# Editing a minibinder against the toxin RelE

The target is the addiction module toxin RelE from the Microgenomates group.

Target sequence: MARVEYYTSPDGKKPVEKFLKTCTPAQETKIIRQLQYIQEFGLTPAIPNLKKVQGTPLWELRILGRDNVRILCAPIRKDVILVLQIFIKKKMKTSKRELTLARRRYQEEVNQ

Starting binder sequence: SSEEYIENAEKLLEIVKNSESVEEAVEAVKEEIKKMKLKIAIELGIDIVLDLKEGIELGRAEEYRSEIIKMLEDLIERVKAAQ

Predicted starting complex, target first:
């Protein structure tokens, strides 16, 4: 079983948790349910809608349904998976920007 | 085991793909879940039921069905490749 943590900036801000609070209850429920999969089973091909982001240490989880919610996460230590970004994909540019941000957050975390 | 999970996922795919209606698919998936032993497969089945029901409620049942079929095909391929 892995521990799932949310990104915290060096100055103590919690942007991923803040975004989660803006989600509808239905969106939040789907997100939490998918994070529980990751917590129980780890990052494995057996998790539905989970894909490795090629060329990075990141994994992308696509929440099935009308909302097009995406979660970017990565392992940062043994048994610890960090949620780096949660976003709603509206167009291709959105995904590229969010991936860049998540990669920056990952580097920040592993360089500490 | 991976083999059991693949069998479960393949059965779910068959049900969603071949049911005459999305409503029939929902009921058939619910019945199939009762036969499953693997927690990850049970959770997959539950997610499928919830998503199909959302599609029905929104009048987008066939769109959701199509997305679930794609998800299951990708999942089965990925798990087989990881064996």
């Amino acid at each position: 079983m892995a521990r799932v943590e949310y990104y915290t900036s060096p100055d103590g801000k919690k942007p991923v948790e803040k975004f989660l609070k803006t989600c509808t209850p239905a969106q939040e429920t789907k997100i939490i349910r998918q994070l529980q999969y990751i917590q129980e089973f780890g990052l494995t091909p057996a998790i539905p809608n989970l894909k490795k982001v090629q060329g990075t240490p990141l994994w992308e989880l696509r929440i099935l349904g009308r909302d097009n919610v995406r979660i970017l996460c990565a392992p940062i230590r043994k048994d610890v998976i960090l949620v780096l970004q949660i976003f709603i994909k509206k167009k291709m540019k959105t995904s590229k920007r969010e991936l860049t941000l998540a990669r920056r957050r990952y580097q920040e975390e592993v360089n500490q | 085991s991976s083999e059991e999970y693949i069998e479960n996922a393949e059965k779910l795919l068959e049900i969603v793909k071949n049911s005459e209606s999305v409503e029939e698919a929902v009921e058939a998936v619910k019945e199939e879940i009762k036969k499953m032993k693997l927690k990850i497969a049970i959770e997959l089945g539950i997610d499928i039921v919830l998503d199909l029901k959302e599609g029905i409620e929104l009048g987008r049942a066939e769109e959701y069905r199509s997305e679930i079929i794609k998800m299951l095909e990708d999942l089965i391929e990925r798990v087989k490749a990881a064996q």

All structures and outcomes here are computed predictions, and none has been confirmed by experiment.

Step 1. The first edit is Glu43Trp, in binder helix 3. The glutamate forms a salt bridge with target Arg33, rests against Tyr37 and has backbone hydrogen bonds with both. The variant scores above the starting binder and becomes the working design. Trp43 lies across target Gln36, Tyr37, Glu40 and Phe41, and covering this partly aromatic helix face with a broad ring probably outweighs the lost charge pair.

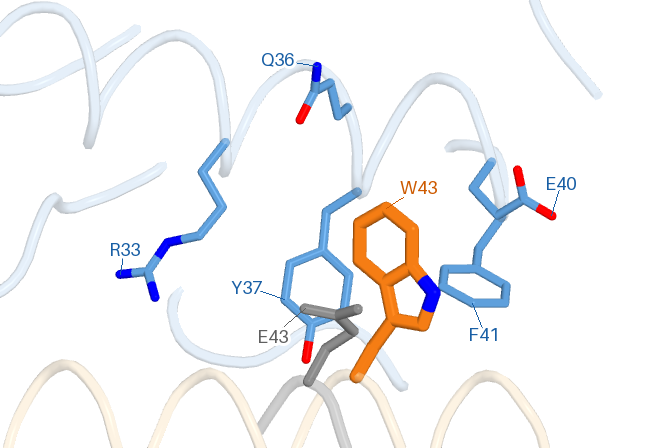
Glu43Trp, with the old side chain in gray, the new one in orange and target Arg33, Gln36, Tyr37, Glu40 and Phe41 in blue. Dashes in these pictures mark polar contacts in a single prediction; the text counts only contacts that most of the models share.

Step 2. In binder helix 4, Tyr64His replaces a ring that leans on Gly65 in a target loop. The result scores level with the working design, so tyrosine stays. His64 only grazes target Gly65 and Arg66. Binder Glu63 gains a salt bridge with target Arg66, while binder Glu67 loses contact with target Leu64, and these changes may cancel.

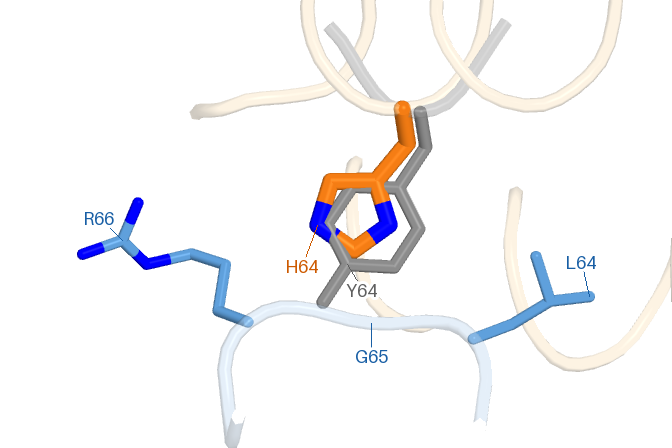
Tyr64His beside target Leu64, Gly65 and Arg66.

Step 3. Trp43Met puts a flexible chain in place of the ring that covers target Gln36, Tyr37, Glu40 and Phe41. This edit is computed to be unfavorable and is dropped. Methionine settles against target Phe41, Ala46 and Ile47, while binder Lys39 and Ile40 lose their contacts with target Glu40 and Phe41, respectively. Added packing from binder Leu75 and Arg78 apparently cannot make up for the poorer coverage of the target helix.

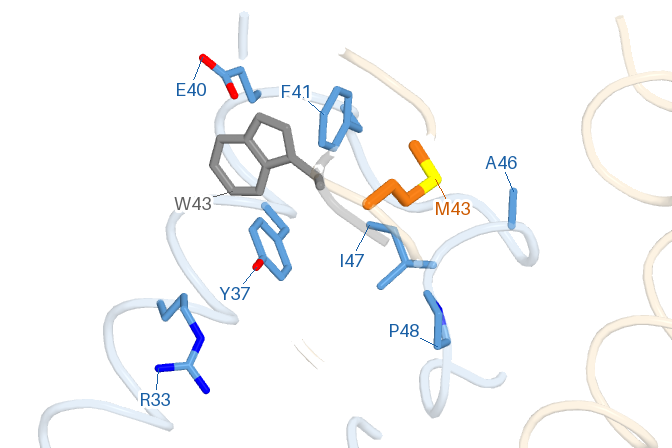
Trp43Met among target residues including Tyr37, Glu40, Phe41, Ala46 and Ile47.

Step 4. Arg60Gln removes a positive charge in binder helix 4 that lies against target Arg66, itself positive. The variant scores about the same as the working design and is not kept. Glutamine hardly reaches Arg66, so any relief from repulsion may be offset by the loss of packing.

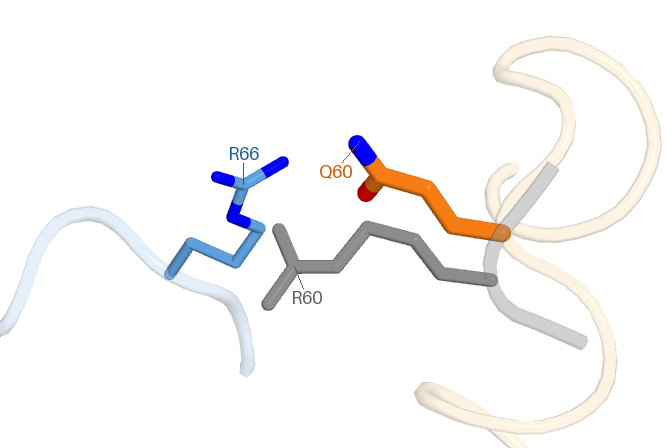
Arg60Gln next to target Arg66.

Step 5. Binder Glu54, in helix 3, makes a salt bridge with target Lys30, and Glu54Gln removes its charge while nearly preserving its shape. The variant scores far below the working design, so glutamate remains. Gln54 is left brushing target Ala26, with no link to Lys30. Because the two side chains are so similar in size, the charge is probably what matters.

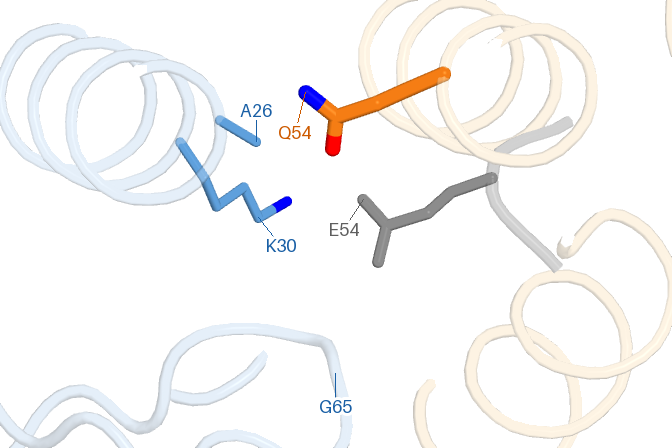
Glu54Gln with target Ala26, Lys30 and Gly65.

Step 6. Tyr5Trp enlarges a ring in binder helix 1 that touches target Ala46 and hydrogen bonds to its backbone. The edit is expected to hurt greatly and is discarded. Tryptophan still touches Ala46, but the hydrogen bond is gone, and target Pro48 trades its contact with binder Leu44 for one with binder Leu75. The missing hydroxyl is a likely cause, though the extra bulk may also disturb the fit.

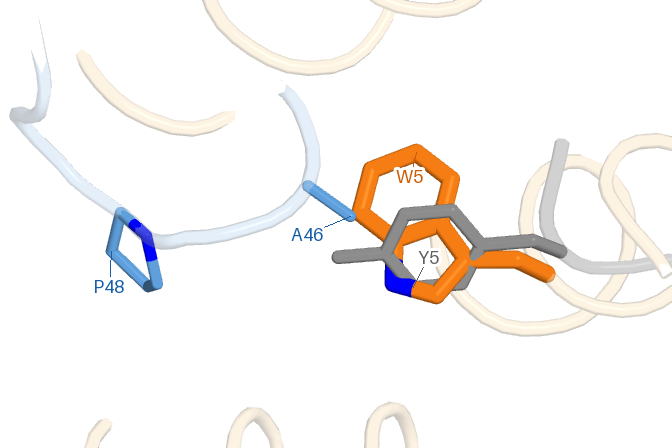
Tyr5Trp near target Ala46 and Pro48.

Step 7. Met71His places a polar ring in binder helix 4, where methionine rests on Pro48 of a target loop. It is computed to be strongly unfavorable, and methionine is retained. The prediction gives no reliable placement for this variant, so its contacts cannot explain the result. One possibility is that the nonpolar proline ring needs a nonpolar partner.

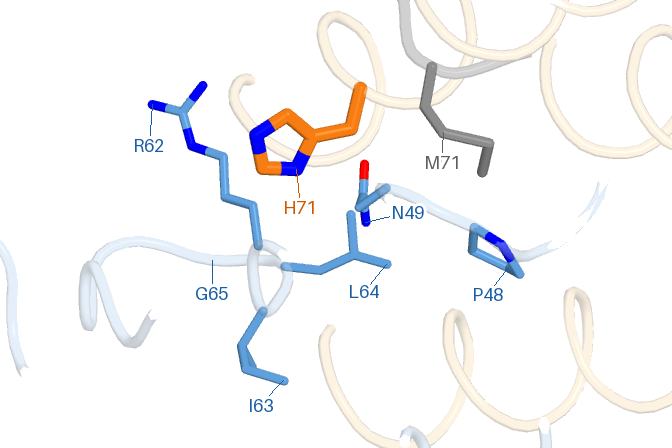
Met71His with nearby target residues including Pro48, Asn49, Arg62 and Leu64.

Step 8. Farther along binder helix 4, Arg78Leu replaces a side chain that hydrogen bonds to the backbone of target Pro45. This variant scores below the working design and is set aside. Leucine makes no consistent contact with the target. It is shorter than arginine and its side chain cannot donate a hydrogen bond, which probably accounts for the loss.

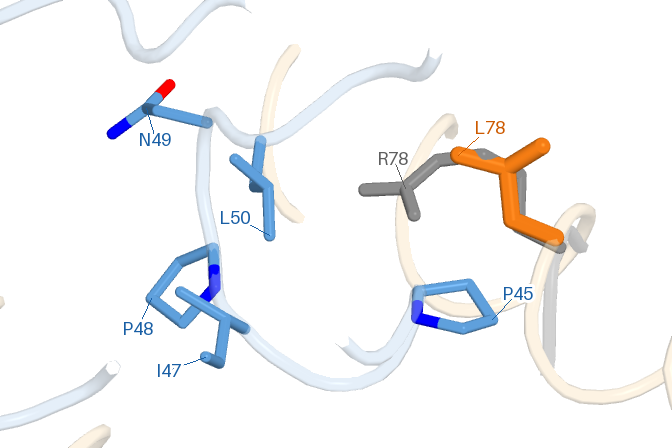
Arg78Leu facing target Pro45, Ile47, Pro48, Asn49 and Leu50.

Step 9. Ile40Glu introduces a charge in binder helix 3, where isoleucine sits against target Phe41 and Ala46. The outcome is computed to be very unfavorable, and isoleucine stays. The new glutamate keeps the contact with Phe41 but loses Ala46. A carboxylate is costly to strip of water, and these nonpolar neighbors probably offer little in return.

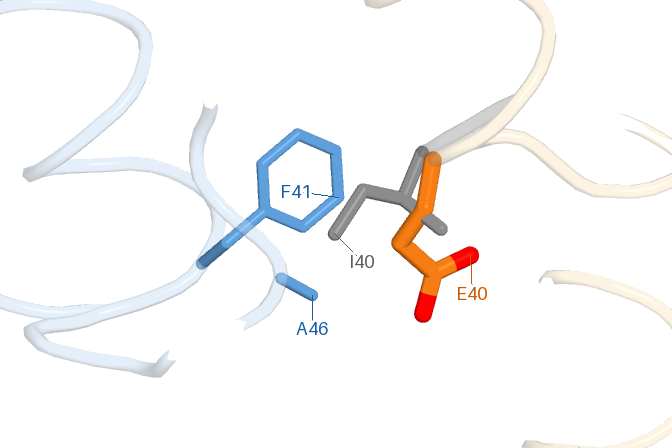
Ile40Glu beside target Phe41 and Ala46.

Step 10. In binder helix 3, Asp47Gln exchanges an acid for a longer, neutral amide. The aspartate forms a salt bridge with target Arg33 and touches Tyr37. The edit is expected to help, and it joins Glu43Trp in the working design. Gln47 still lies against Tyr37 and gives up the salt bridge, so the contacts alone do not explain the gain. A neutral group may be easier to accommodate beside the aromatic ring.

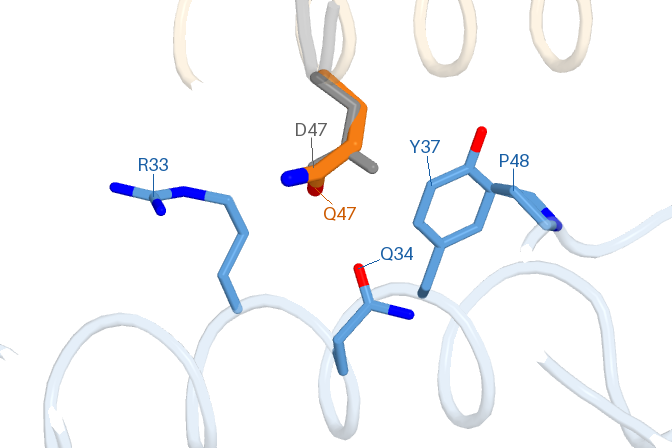
Asp47Gln with target Arg33, Gln34, Tyr37 and Pro48.

Step 11. Met71Asn substitutes a short amide for the methionine that meets target Pro48. It scores below the working design and is not adopted. Asn71 hydrogen bonds to target Asn49 but no longer covers Pro48, which binder Leu75 now touches. Taken with the histidine result, this suggests that nonpolar packing from position 71 is worth more than a new polar contact.

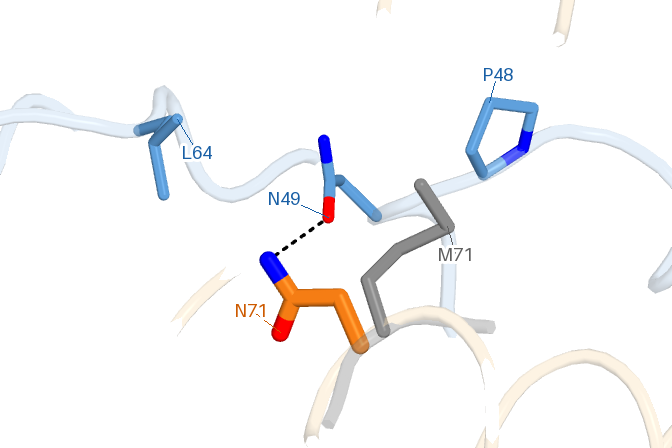
Met71Asn near target Pro48, Asn49 and Leu64.

Step 12. Leu75Phe enlarges a nonpolar side chain in binder helix 4 that contacts target Ala46. The edit is computed to be roughly neutral, so leucine is kept. Phenylalanine reaches both Ala46 and Pro48 of the target, and binder Tyr64 gains a hydrogen bond to the backbone of target Arg66. Binder Arg78 swaps one backbone partner for another, while binder Glu67 loses its salt bridge to target Arg62 and binder Val79 leaves target Ala46. The larger ring seems merely to redistribute contacts.

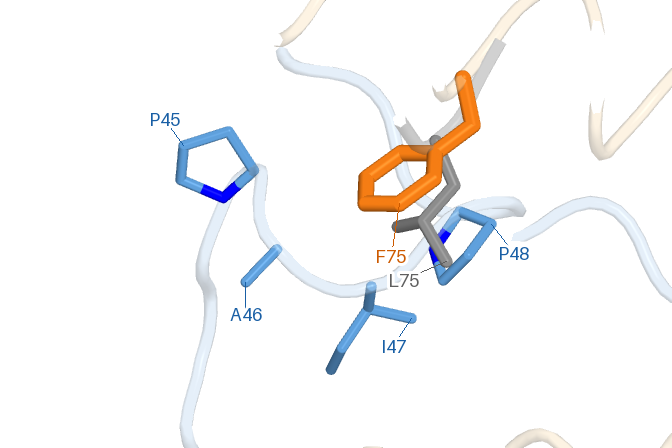
Leu75Phe alongside target Pro45, Ala46, Ile47 and Pro48.

Step 13. Arg60Tyr puts an uncharged ring where the binder's arginine presses against the like charge of target Arg66. The variant scores above the working design, and the edit is carried forward. Tyr60 both lies against Arg66 and hydrogen bonds to it. Binder Tyr64 also comes to touch Arg66, although binder Ile68 loses target Leu64. Since glutamine removes the same charge without benefit, the gain probably depends on tyrosine also engaging the target's arginine.

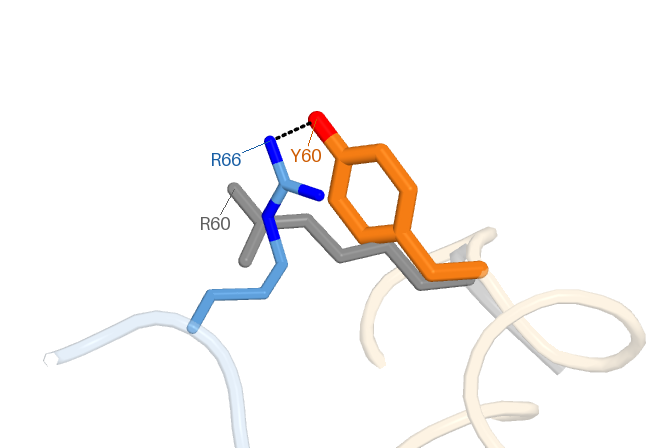
Arg60Tyr next to target Arg66.

Step 14. Lys39Tyr alters a residue in binder helix 3 that touches target Glu40 and Phe41 and forms a salt bridge with the former. The edit is expected neither to help nor to hurt, and lysine remains. Tyrosine touches the same residues without the salt bridge. Either that charge pair contributes little or the ring's packing compensates for it.

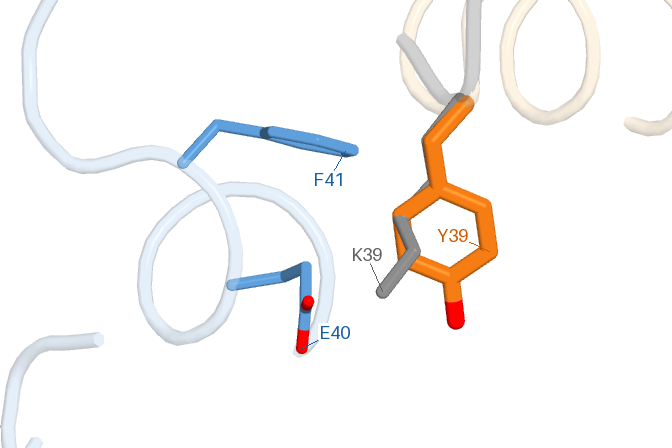
Lys39Tyr with target Glu40 and Phe41.

Step 15. Trp43Ile brings in a compact, branched side chain. The tryptophan spans target Gln36, Tyr37, Glu40 and Phe41, with a backbone hydrogen bond to Tyr37. The variant scores below the working design and is dropped. Isoleucine keeps that bond, but its packing shrinks to Tyr37 and Phe41. Target Tyr37 also gains a hydrogen bond with binder Gln47 and loses one with binder Leu44. As with methionine, being nonpolar appears insufficient without the breadth of the ring.

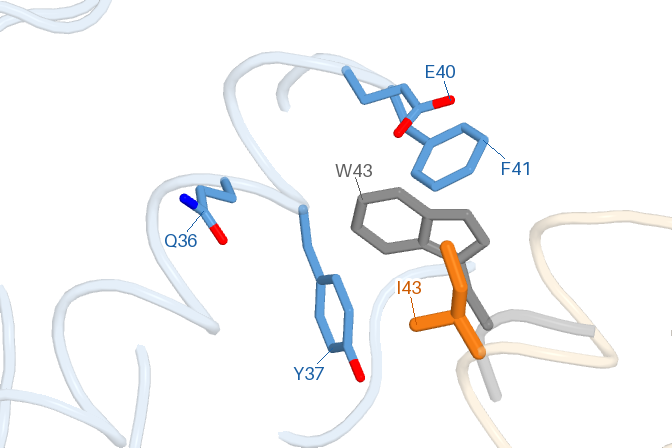
Trp43Ile against target Gln36, Tyr37, Glu40 and Phe41.

Step 16. Near the end of binder helix 4, Val79Leu lengthens a side chain that rests on target Ala46. The variant scores on a par with the working design, which keeps valine. Leucine makes the same contact, while binder Arg78 loses its hydrogen bond to the backbone of target Leu50. The additional carbon seems to find no useful new surface.

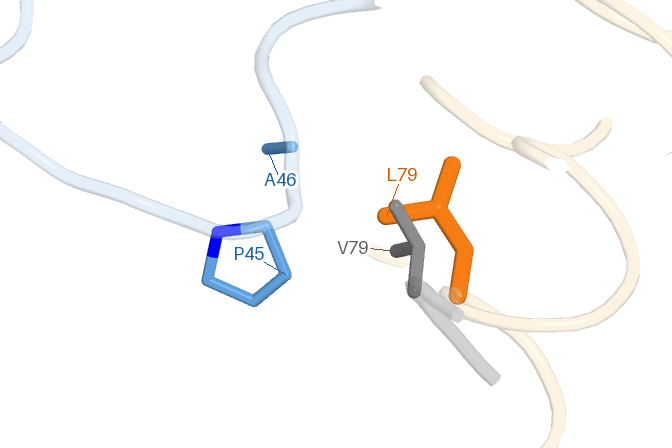
Val79Leu near target Pro45 and Ala46.

Step 17. Gln47Asp restores the original acid in place of the glutamine lying against target Tyr37, this time with binder Tyr60 present. The edit is computed to be unfavorable, so glutamine stays. Aspartate touches target Arg33 and Tyr37, regains the salt bridge with Arg33 and hydrogen bonds to Gln34, while binder Tyr60 loses its hydrogen bond to target Arg66. The result agrees with step 10. The added polar contacts may not repay the cost of partly burying a charge.

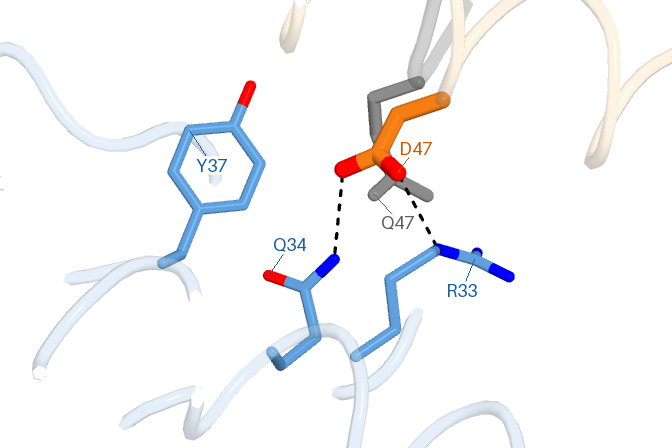
Gln47Asp with target Arg33, Gln34 and Tyr37.

Step 18. Glu54Lys reverses the charge of the glutamate that lies against target Lys30 and forms a salt bridge with it. The edit is expected to hurt severely and is rejected. The variant cannot be placed on the target with confidence, so there are no new contacts to interpret. Loss of the salt bridge would explain both this result and that of Glu54Gln, and repulsion from Lys30 may contribute here.

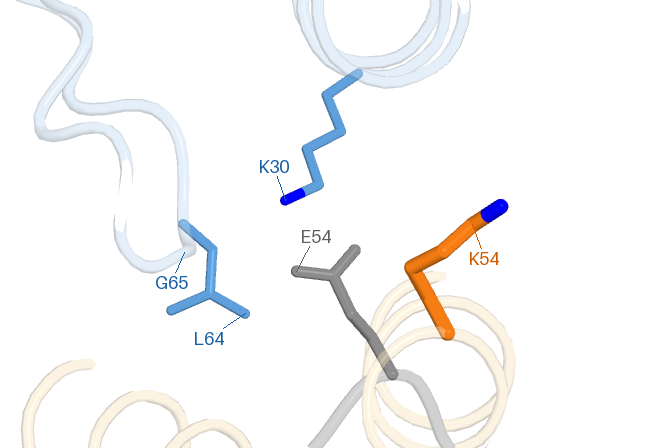
Glu54Lys with target Lys30, Leu64 and Gly65.

The best design overall carries Glu43Trp + Asp47Gln + Arg60Tyr. It scores far above the starting binder, and its interface is predicted with confidence.

Final binder sequence: SSEEYIENAEKLLEIVKNSESVEEAVEAVKEEIKKMKLKIAIWLGIQIVLDLKEGIELGYAEEYRSEIIKMLEDLIERVKAAQ

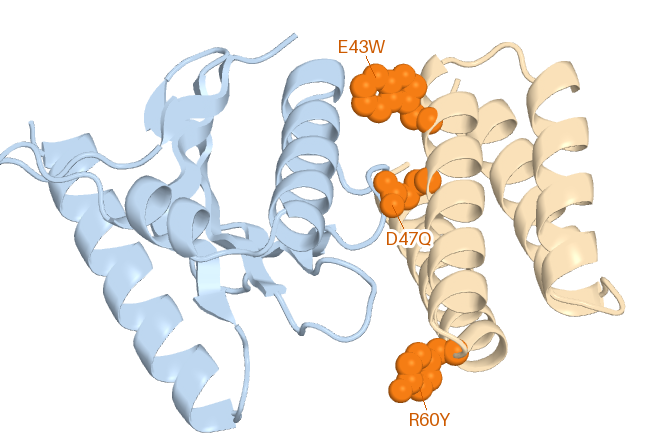
The final complex, with the target in pale blue, the binder in pale orange and the side chains from Glu43Trp + Asp47Gln + Arg60Tyr as orange spheres.

Along the target's helical face, from Lys30 to Phe41, the predictions favor a binder with a broad aromatic side chain at position 43, where tryptophan scores above glutamate, methionine and isoleucine. They also favor nonpolar isoleucine over an acid at binder position 40, and neutral glutamine over aspartate at 47. Salt bridges differ widely in predicted value. Those to target Arg33 and Glu40 can be traded away, whereas binder position 54 needs its negative charge opposite target Lys30.

At the target loop from Pro45 to Asn49, the predictions favor keeping binder Tyr5 and Arg78, which hydrogen bond to the backbone, and binder Met71, which covers target Pro48. Larger nonpolar residues at binder positions 75 and 79 bring no computed gain. Opposite target Arg66, the favored residue at binder position 60 is tyrosine, which is uncharged and offers both packing and a hydrogen bond.

The edits to avoid, according to these predictions, are those that shrink binder Trp43, put polar groups at positions 40 or 71, return aspartate to 47, neutralize or reverse Glu54, or remove the hydrogen bonds that Tyr5 and Arg78 make to the target's backbone.